# Editing a minibinder against a Hymenobacter lipocalin-like protein

The target is a lipocalin-like domain-containing protein from Hymenobacter.

Target sequence: MNRFSFVVLGLLAVSGISSSCSKDDVKPAATTSVVTAQMAQKWRLDDVYLNNQPAGSGSAIKDRYTIQFKADGTYVQTLMADGTTFNGTWKLDESKMLLNLVDHKGTAQDYNVGKVSNQELRYAWVNKSGETEERRFTSVL

Starting binder: SDPFAGLSPKVRAAAEEFERRAREKFREKGVLTRSDAIHILDDVTDDLTNKEIYQLALAAAEIVKRISGEDYDLAGAILALPR

Computed backbone of the complex, before any changes:
Amino acid sequence: MNRFSFVVLGLLAVSGISSSCSKDDVKPAATTSVVTAQMAQKWRLDDVYLNNQPAGSGSAIKDRYTIQFKADGTYVQTLMADGTTFNGTWKLDESKMLLNLVDHKGTAQDYNVGKVSNQELRYAWVNKSGETEERRFTSVL
Amino acid sequence: SDPFAGLSPKVRAAAEEFERRAREKFREKGVLTRSDAIHILDDVTDDLTNKEIYQLALAAAEIVKRISGEDYDLAGAILALPR
């Protein structure tokens, strides 16, 4: 929390202090969007909806989990009850807001991203039972 | 009770494969953890609906109890995966 107050001309060259710069990976930054950077966080499942009706929230969600999307295009899903993990890959098509996950068995599935920000992620799809399922997450940091 | 009773042929086949793999894992390790059971269950759920997976998970939990004495709830875990 070191801030410089401006008092007089030439008082302090702030050289060497980088305030509030985006600290992206060393990869070429021109290919990383804000949305992709927001996706690349650890997320905790907070709510499930089936056919637009609440189907579970918070601690009532059986085997609640986190999912971490990494900048390298991989993800890890971790069950909160016992730490069981599932690994896969992800891609985001920002023109369609379409999230593609490939799970640990190589199965690809597309999800419609309804919201992504620094704090929230929501995505939805039609599940194997024909229901519209939406999962809502909060960033864990 | 019989963990296979009332299962459709498709779900029964998955449950039988689950049992075979679970017994092999138990033979290898002397223990069958919840994580072991979840991974085996996930491997045998191909082409099943969520309702069928739920039925399989109930059967699988009973099979694990018979093999190792552990009383795991498996249904929530397998349905937590994206599907």
């Amino acid at each position: 929390m070191n801030r410089f107050s401006f008092v007089v001309l030439g008082l302090l060259a702030v050289s060497g202090i980088s305030s509030s710069c985006s600290k992206d990976d060393v990869k070429p930054a021109a290919t990383t969007s804000v949305v992709t950077a927001q996706m690349a966080q650890k997320w905790r499942l907070d709510d499930v909806y089936l056919n637009n009706q609440p189907a579970g929230s918070g601690s009532a969600i059986k085997d609640r989990y986190t999912i971490q999307f990494k900048a390298d295009g991989t993800y890890v899903q971790t069950l909160m009850a016992d730490g069981t993990t599932f690994n896969g890959t992800w891609k985001l098509d920002e023109s369609k807001m379409l999230l593609n996950l490939v799970d640990h068995k190589g199965t690809a599935q597309d999800y419609n991203v309804g919201k992504v920000s620094n704090q929230e992620l929501r995505y939805a799809w039609v599940n194997k039972s024909g229901e519209t399922e939406e999962r809502r997450f909060t960033s864990v940091l | 009770s019989d963990p296979f009773a009332g299962l459709s042929p498709k779900v029964r086949a998955a449950a039988e494969e689950f049992e075979r793999r679970a017994r092999e894992k138990f033979r290898e390790k002397g223990v069958l953890t919840r994580s072991d059971a979840i991974h085996i269950l996930d491997d045998v759920t191909d082409d099943l609906t969520n309702k069928e997976i739920y039925q399989l998970a109930l059967a699988a939990a009973e099979i694990v109890k018979r093999i190792s004495g552990e009383d795991y709830d498996l249904a929530g875990a397998i349905l937590a995966l994206p599907r």

All structures and outcomes here are computed predictions, not measurements.

## L48→M

The binder's L48 sits in a loop and grazes the target's K128. Carrying L48→M, the binder is predicted to hold the target about as well as before. Methionine makes the same glancing contact, and the binder's D46 loses its salt bridge to target K105 at no apparent cost. The starting design stays.

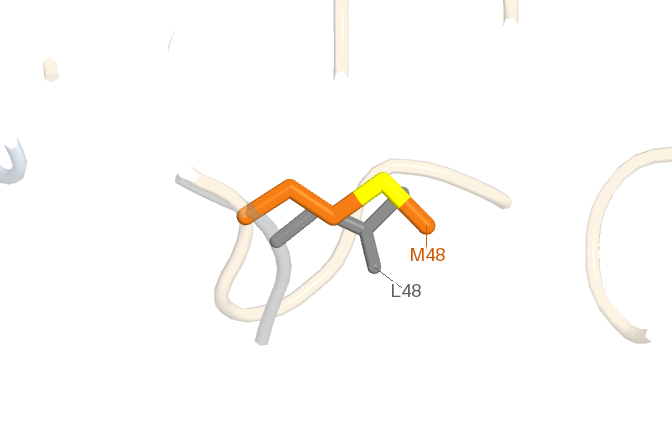
L48→M, with no target residue near enough to draw; close-ups show the old side chain in gray, the new in orange and target residues in blue. Each close-up shows one of several predicted models, with close polar atoms joined by dashes; the discussion ignores those that don't recur across predictions.

## D43→Q + A77→N

D43, on the binder's second helix, brushes target K105, while loop residue A77 makes a backbone hydrogen bond to target D63. With this pair, predicted binding gets worse. No reliable pose emerges, so neither edit can be singled out.

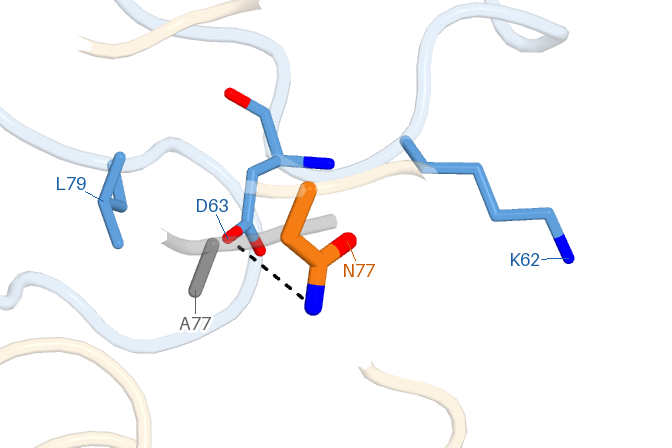
A77→N beside target K62, D63 and L79.

## L79→Q + R83→Y

In the binder's tail, L79 and R83 make backbone hydrogen bonds to target R135 and W125, respectively, and R83 also lies against the like-charged K128. After both edits, predicted affinity is about the same. Q79 keeps its backbone bond, while Y83 makes only light contacts. Relief of charge repulsion may offset the lost bond. Neither edit is kept.

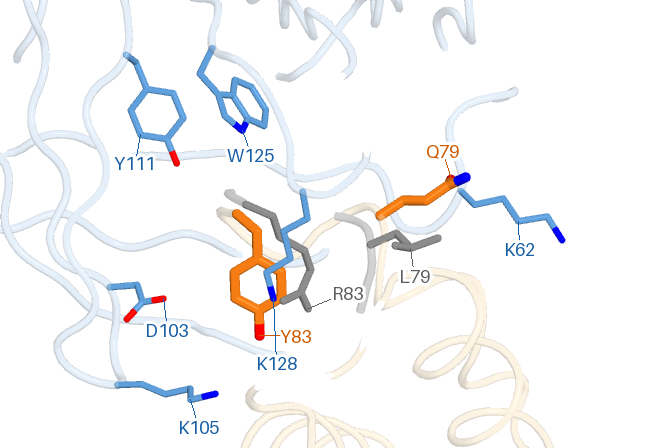
L79→Q + R83→Y with target K62, D103, K105, Y111, W125 and K128.

## S35→D + L48→F

The binder's S35, on the second helix, lightly touches target D82 and T84, and L48 grazes target K128. This design has a weaker predicted interaction than the start. Its placement is uncertain. An aspartate near D82 could be repelled, but the phenylalanine may also be responsible.

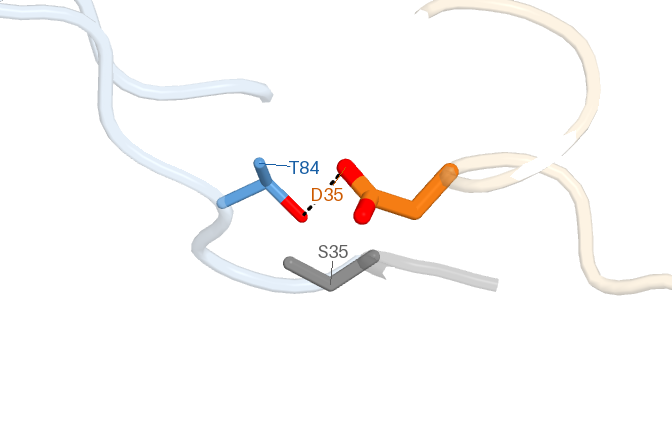
S35→D beside target T84.

## D46→Y

The binder's loop residue D46 forms a salt bridge with target K105. With tyrosine here, predicted binding gets worse, and no dependable pose is found. L48→M lost the same bridge harmlessly, so the ring's bulk or its effect on the loop may matter more than the missing charge.

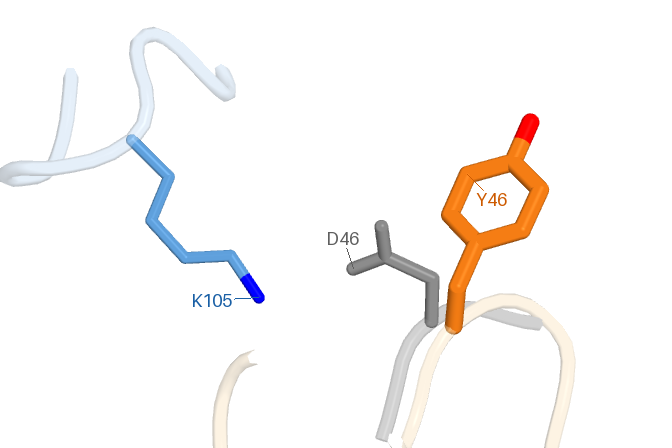
D46→Y beside target K105.

## R34→K + A80→G

R34, on the binder's second helix, forms salt bridges with target D63 and D82. In the tail, A80 rests on target Y65 and hydrogen-bonds through its backbone to Q77 and R135. After these edits, predicted affinity is lower and the pose is unresolved. Lysine may bridge the acids less well, or glycine may loosen the tail.

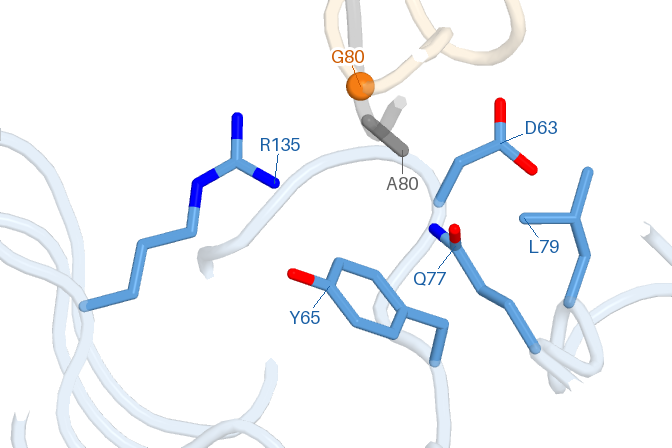
A80→G laid onto the earlier pose, with target D63, Y65, Q77, L79 and R135.

## T45→D

The binder's loop residue T45 just reaches target K105. Carrying T45→D, the binder matches the start in predicted strength. The aspartate gains a salt bridge to K105, but exposed ion pairs often add little because water already satisfies both charges. The edit is not kept.

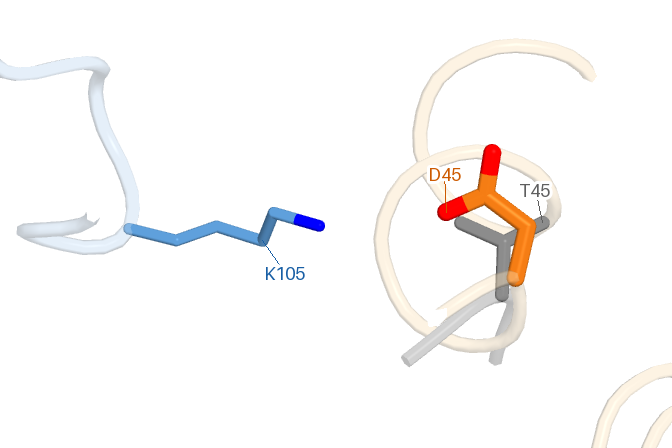
T45→D beside target K105.

## L48→M + A75→G

L48 grazes target K128, and A75, in the binder's tail, has no steady target contact. With these two edits, predicted binding gets far better, making this the best design so far.

Neither residue gains a contact itself. Elsewhere, binder S35 hydrogen-bonds to target T84, binder D42 settles against target F86, and binder D47 pairs with target K128. Since L48→M alone was neutral, the glycine is implicated, on its own or together with methionine. Its backbone freedom may let the binder seat better.

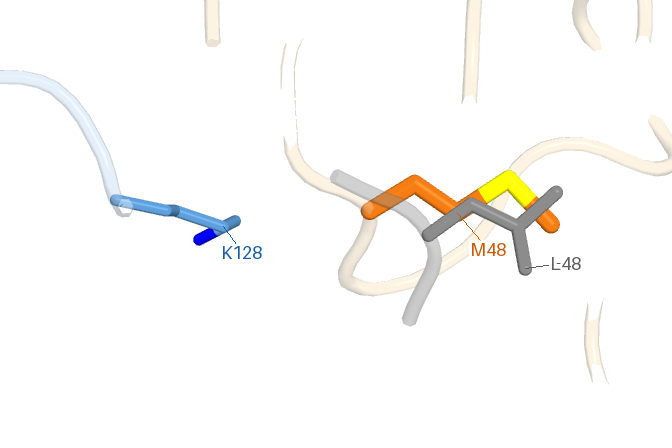
L48→M beside target K128.

## N50→L + D73→R

N50, on the binder's third helix, hydrogen-bonds to target E133, and loop residue D73 forms a salt bridge with target K62. After this pair, predicted affinity is lower. L50 lies against target V48 and E133, with a backbone bond to the latter, but R73 loses the bridge, and binder S35 and H39 lose hydrogen bonds. Reversing a charge near K62 is a plausible cause, though it is not isolated.

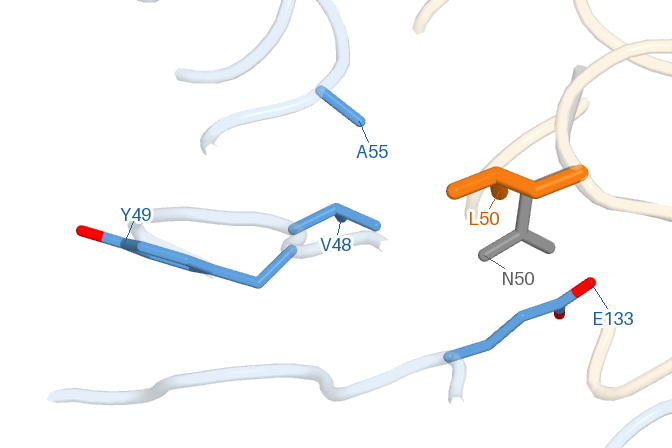
N50→L with target V48, Y49, A55 and E133, the old binder laid onto the new pose.

## R34→Q

The binder's R34 spans target D63 and D82. Carrying glutamine instead, the binder forms a far weaker predicted interaction than the best design so far. It has no convincing pose. A neutral amide cannot form salt bridges, which suggests that arginine's pairing with these acids anchors the complex.

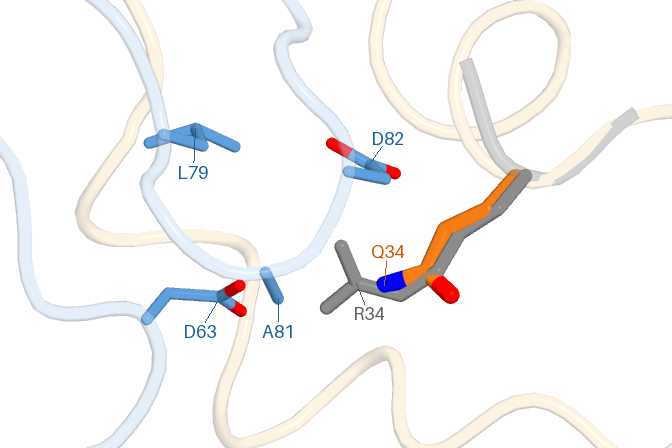
R34→Q laid onto the earlier pose, with target D63, L79, A81 and D82.

## L81→I

L81, in the binder's tail, leans on target F86. With isoleucine, predicted binding gets better, and the edit is carried forward. I81 has no steady target contact, but its neighbours shift: binder L79 now meets target V48, and binder A80 trades target Y65 for D63. Isoleucine branches close to the backbone and may favor a tail shape that fits better.

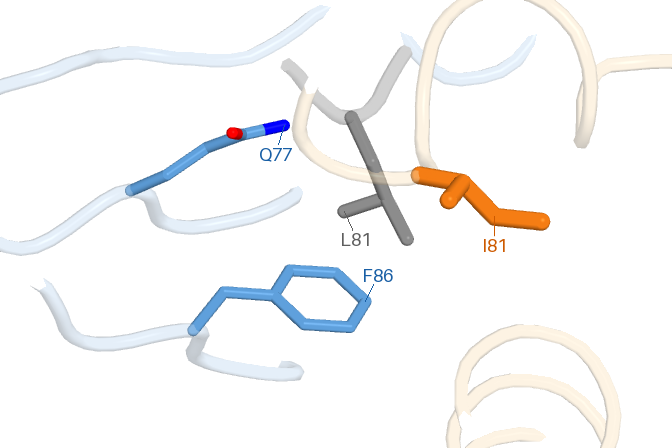
L81→I beside target Q77 and F86.

## R34→Y + A77→L

The binder's R34 bridges target D63 and D82, and its A77 now only skims D63. After these edits, predicted affinity is far lower. Y34 lies against target L79, A81 and D82, L77 finds no steady partner, and the pose shifts. Losing the salt bridges is a likely cause, as with R34→Q, although leucine may contribute.

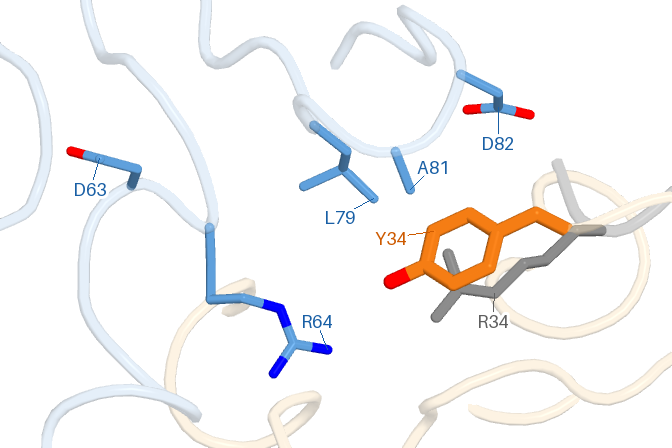
R34→Y with target D63, R64, L79, A81 and D82.

## A80→F

The binder's A80 nestles against target D63 and L79, with a backbone bond to Q77. Carrying A80→F, the binder is predicted to bind far more weakly. The ring reaches target L45, V48, I61, K62 and Y65, while binder R83 loses a salt bridge to target E133. Despite the extra contacts, the ring may be too large for the tail to sit properly.

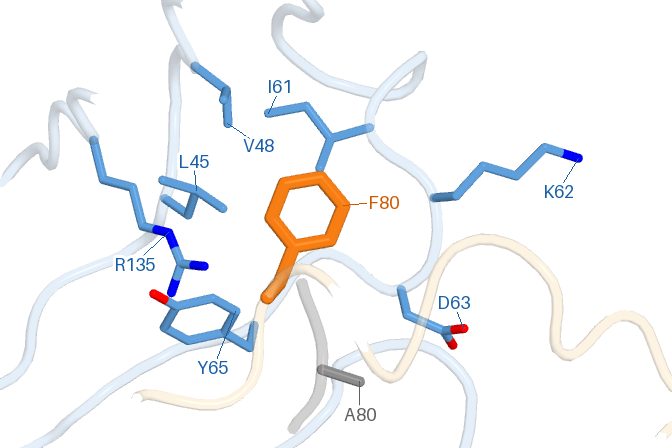
A80→F with target L45, V48, I61, K62, D63, Y65 and R135.

## G76→H

G76, in the binder's tail, passes close to target K62 and D63. With histidine, predicted binding gets far worse. H76 presses on K62, and binder H39 and D47 lose their packing with target T84 and K128, respectively. This spot may need glycine's small size or backbone freedom.

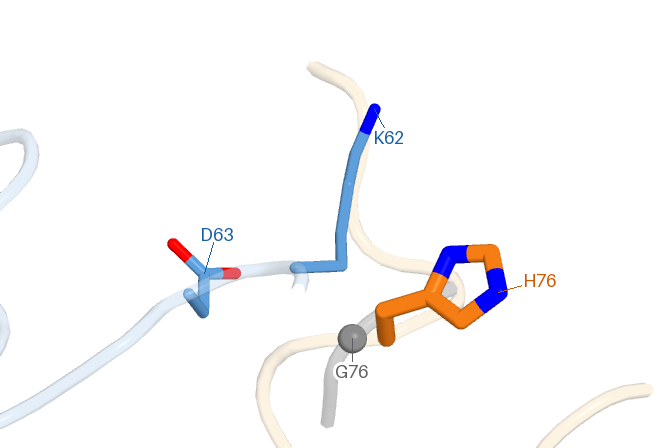
G76→H beside target K62 and D63.

## L79→A

The binder's L79 rests on target V48. After L79→A, predicted affinity is far lower. Alanine makes a backbone bond to target R135 but no longer reaches V48, and binder P82 and R83 lose contacts too. Glutamine was tolerated in an earlier paired design, so side-chain length may be what is missing.

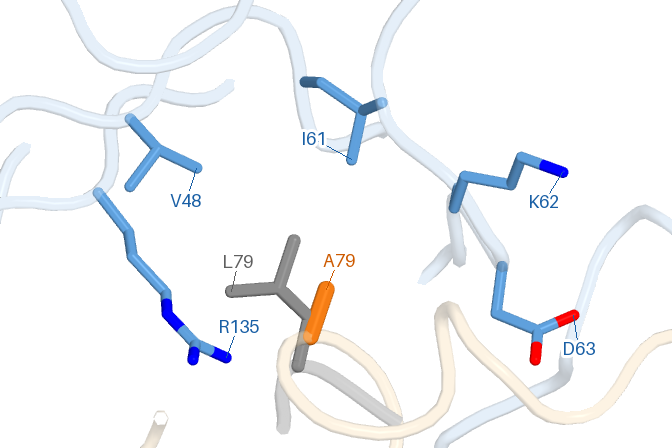
L79→A with target V48, I61, K62, D63 and R135.

## L79→M

Again the edit replaces the binder leucine that touches target V48. Carrying L79→M, the binder forms a stronger predicted interaction, and this becomes the best design so far. Methionine contacts target L45 and I61 as well as V48. Its long, flexible side chain probably fills this hydrophobic patch more fully.

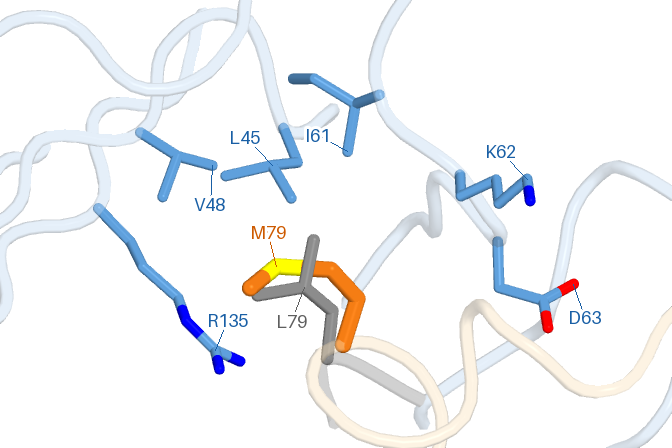
L79→M with target L45, V48, I61, K62, D63 and R135.

## A80→F alongside M79

With M79 in place, binder A80 still sits against target D63 and L79 and bonds to Q77. On switching to phenylalanine, predicted binding gets far worse. The ring meets target V48, I61, K62 and Y65, the pose shifts, and binder S35 and H39 lose contacts with target T84. Crowding again seems likely, since the ring enters the patch that M79 uses.

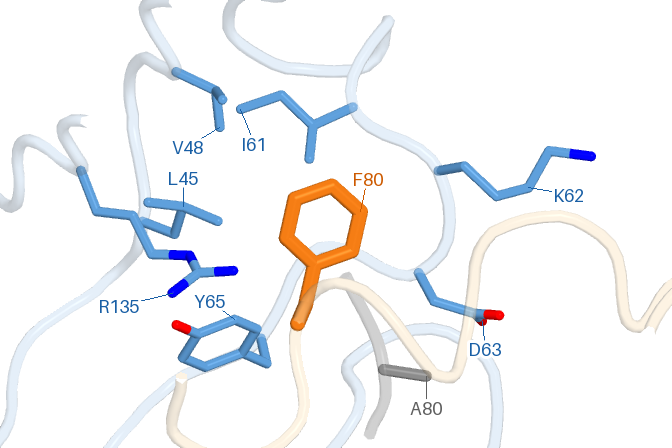
A80→F with target L45, V48, I61, K62, D63, Y65 and R135.

## I81→L

The binder's I81 has no steady contact with the target. After a return to leucine, predicted affinity is lower. L81 regains target F86, but binder M79 loses target I61. This supports the idea that isoleucine helps by positioning its neighbours.

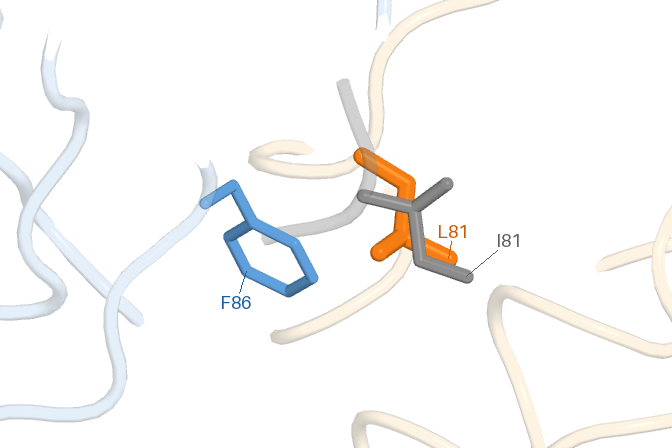
I81→L beside target F86.

## G76→K

The binder's G76 lies just within reach of target K62 and D63. Carrying G76→K, the binder forms a far weaker predicted interaction, with no trustworthy pose. Histidine fared similarly, so the loss of glycine is a likelier explanation than lysine's charge alone.

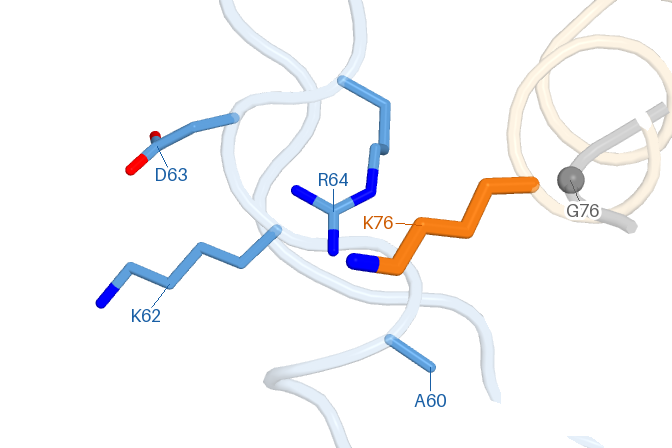
G76→K with target A60, K62, D63 and R64.

## The final design

The best design overall carries L48→M + A75→G + L79→M + L81→I. It is predicted to bind far better than the start, with a confidently modelled interface.

Final binder: SDPFAGLSPKVRAAAEEFERRAREKFREKGVLTRSDAIHILDDVTDDMTNKEIYQLALAAAEIVKRISGEDYDLGGAIMAIPR

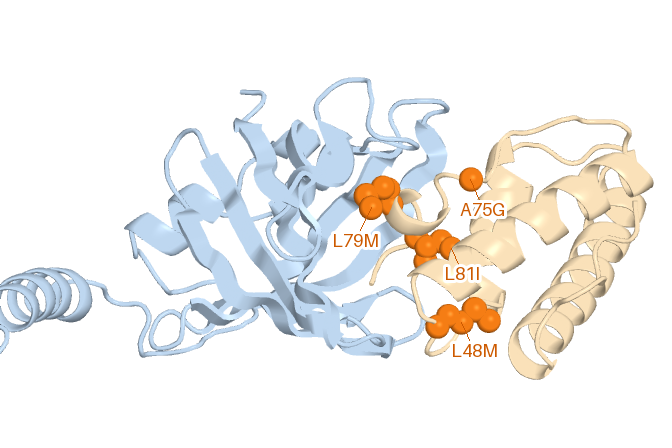
The final complex, with the target in pale blue, the binder in pale orange and the side chains that differ from the start as orange spheres.

## What this target wants

The predictions favor arginine at binder position 34, paired with target D63 and D82. Along the same helix, S35, I38, H39 and D42 supply hydrogen bonds and packing around target T84 to F86. Binder D47 and D73 meet target K128 and K62, and binder N50 and R83 engage target E133, though none of these was tested alone.

In the tail, the predictions favor glycine at 75 (tested with M48) and 76, methionine at 79 for the target's L45, V48 and I61 patch, a small alanine at 80, and isoleucine at 81. They argue against replacing R34 or G76, shortening 79 to alanine, and putting an aromatic ring at 46 or 80. Extra contacts alone are a poor guide here, where the shape of the tail appears to matter as much as what it touches.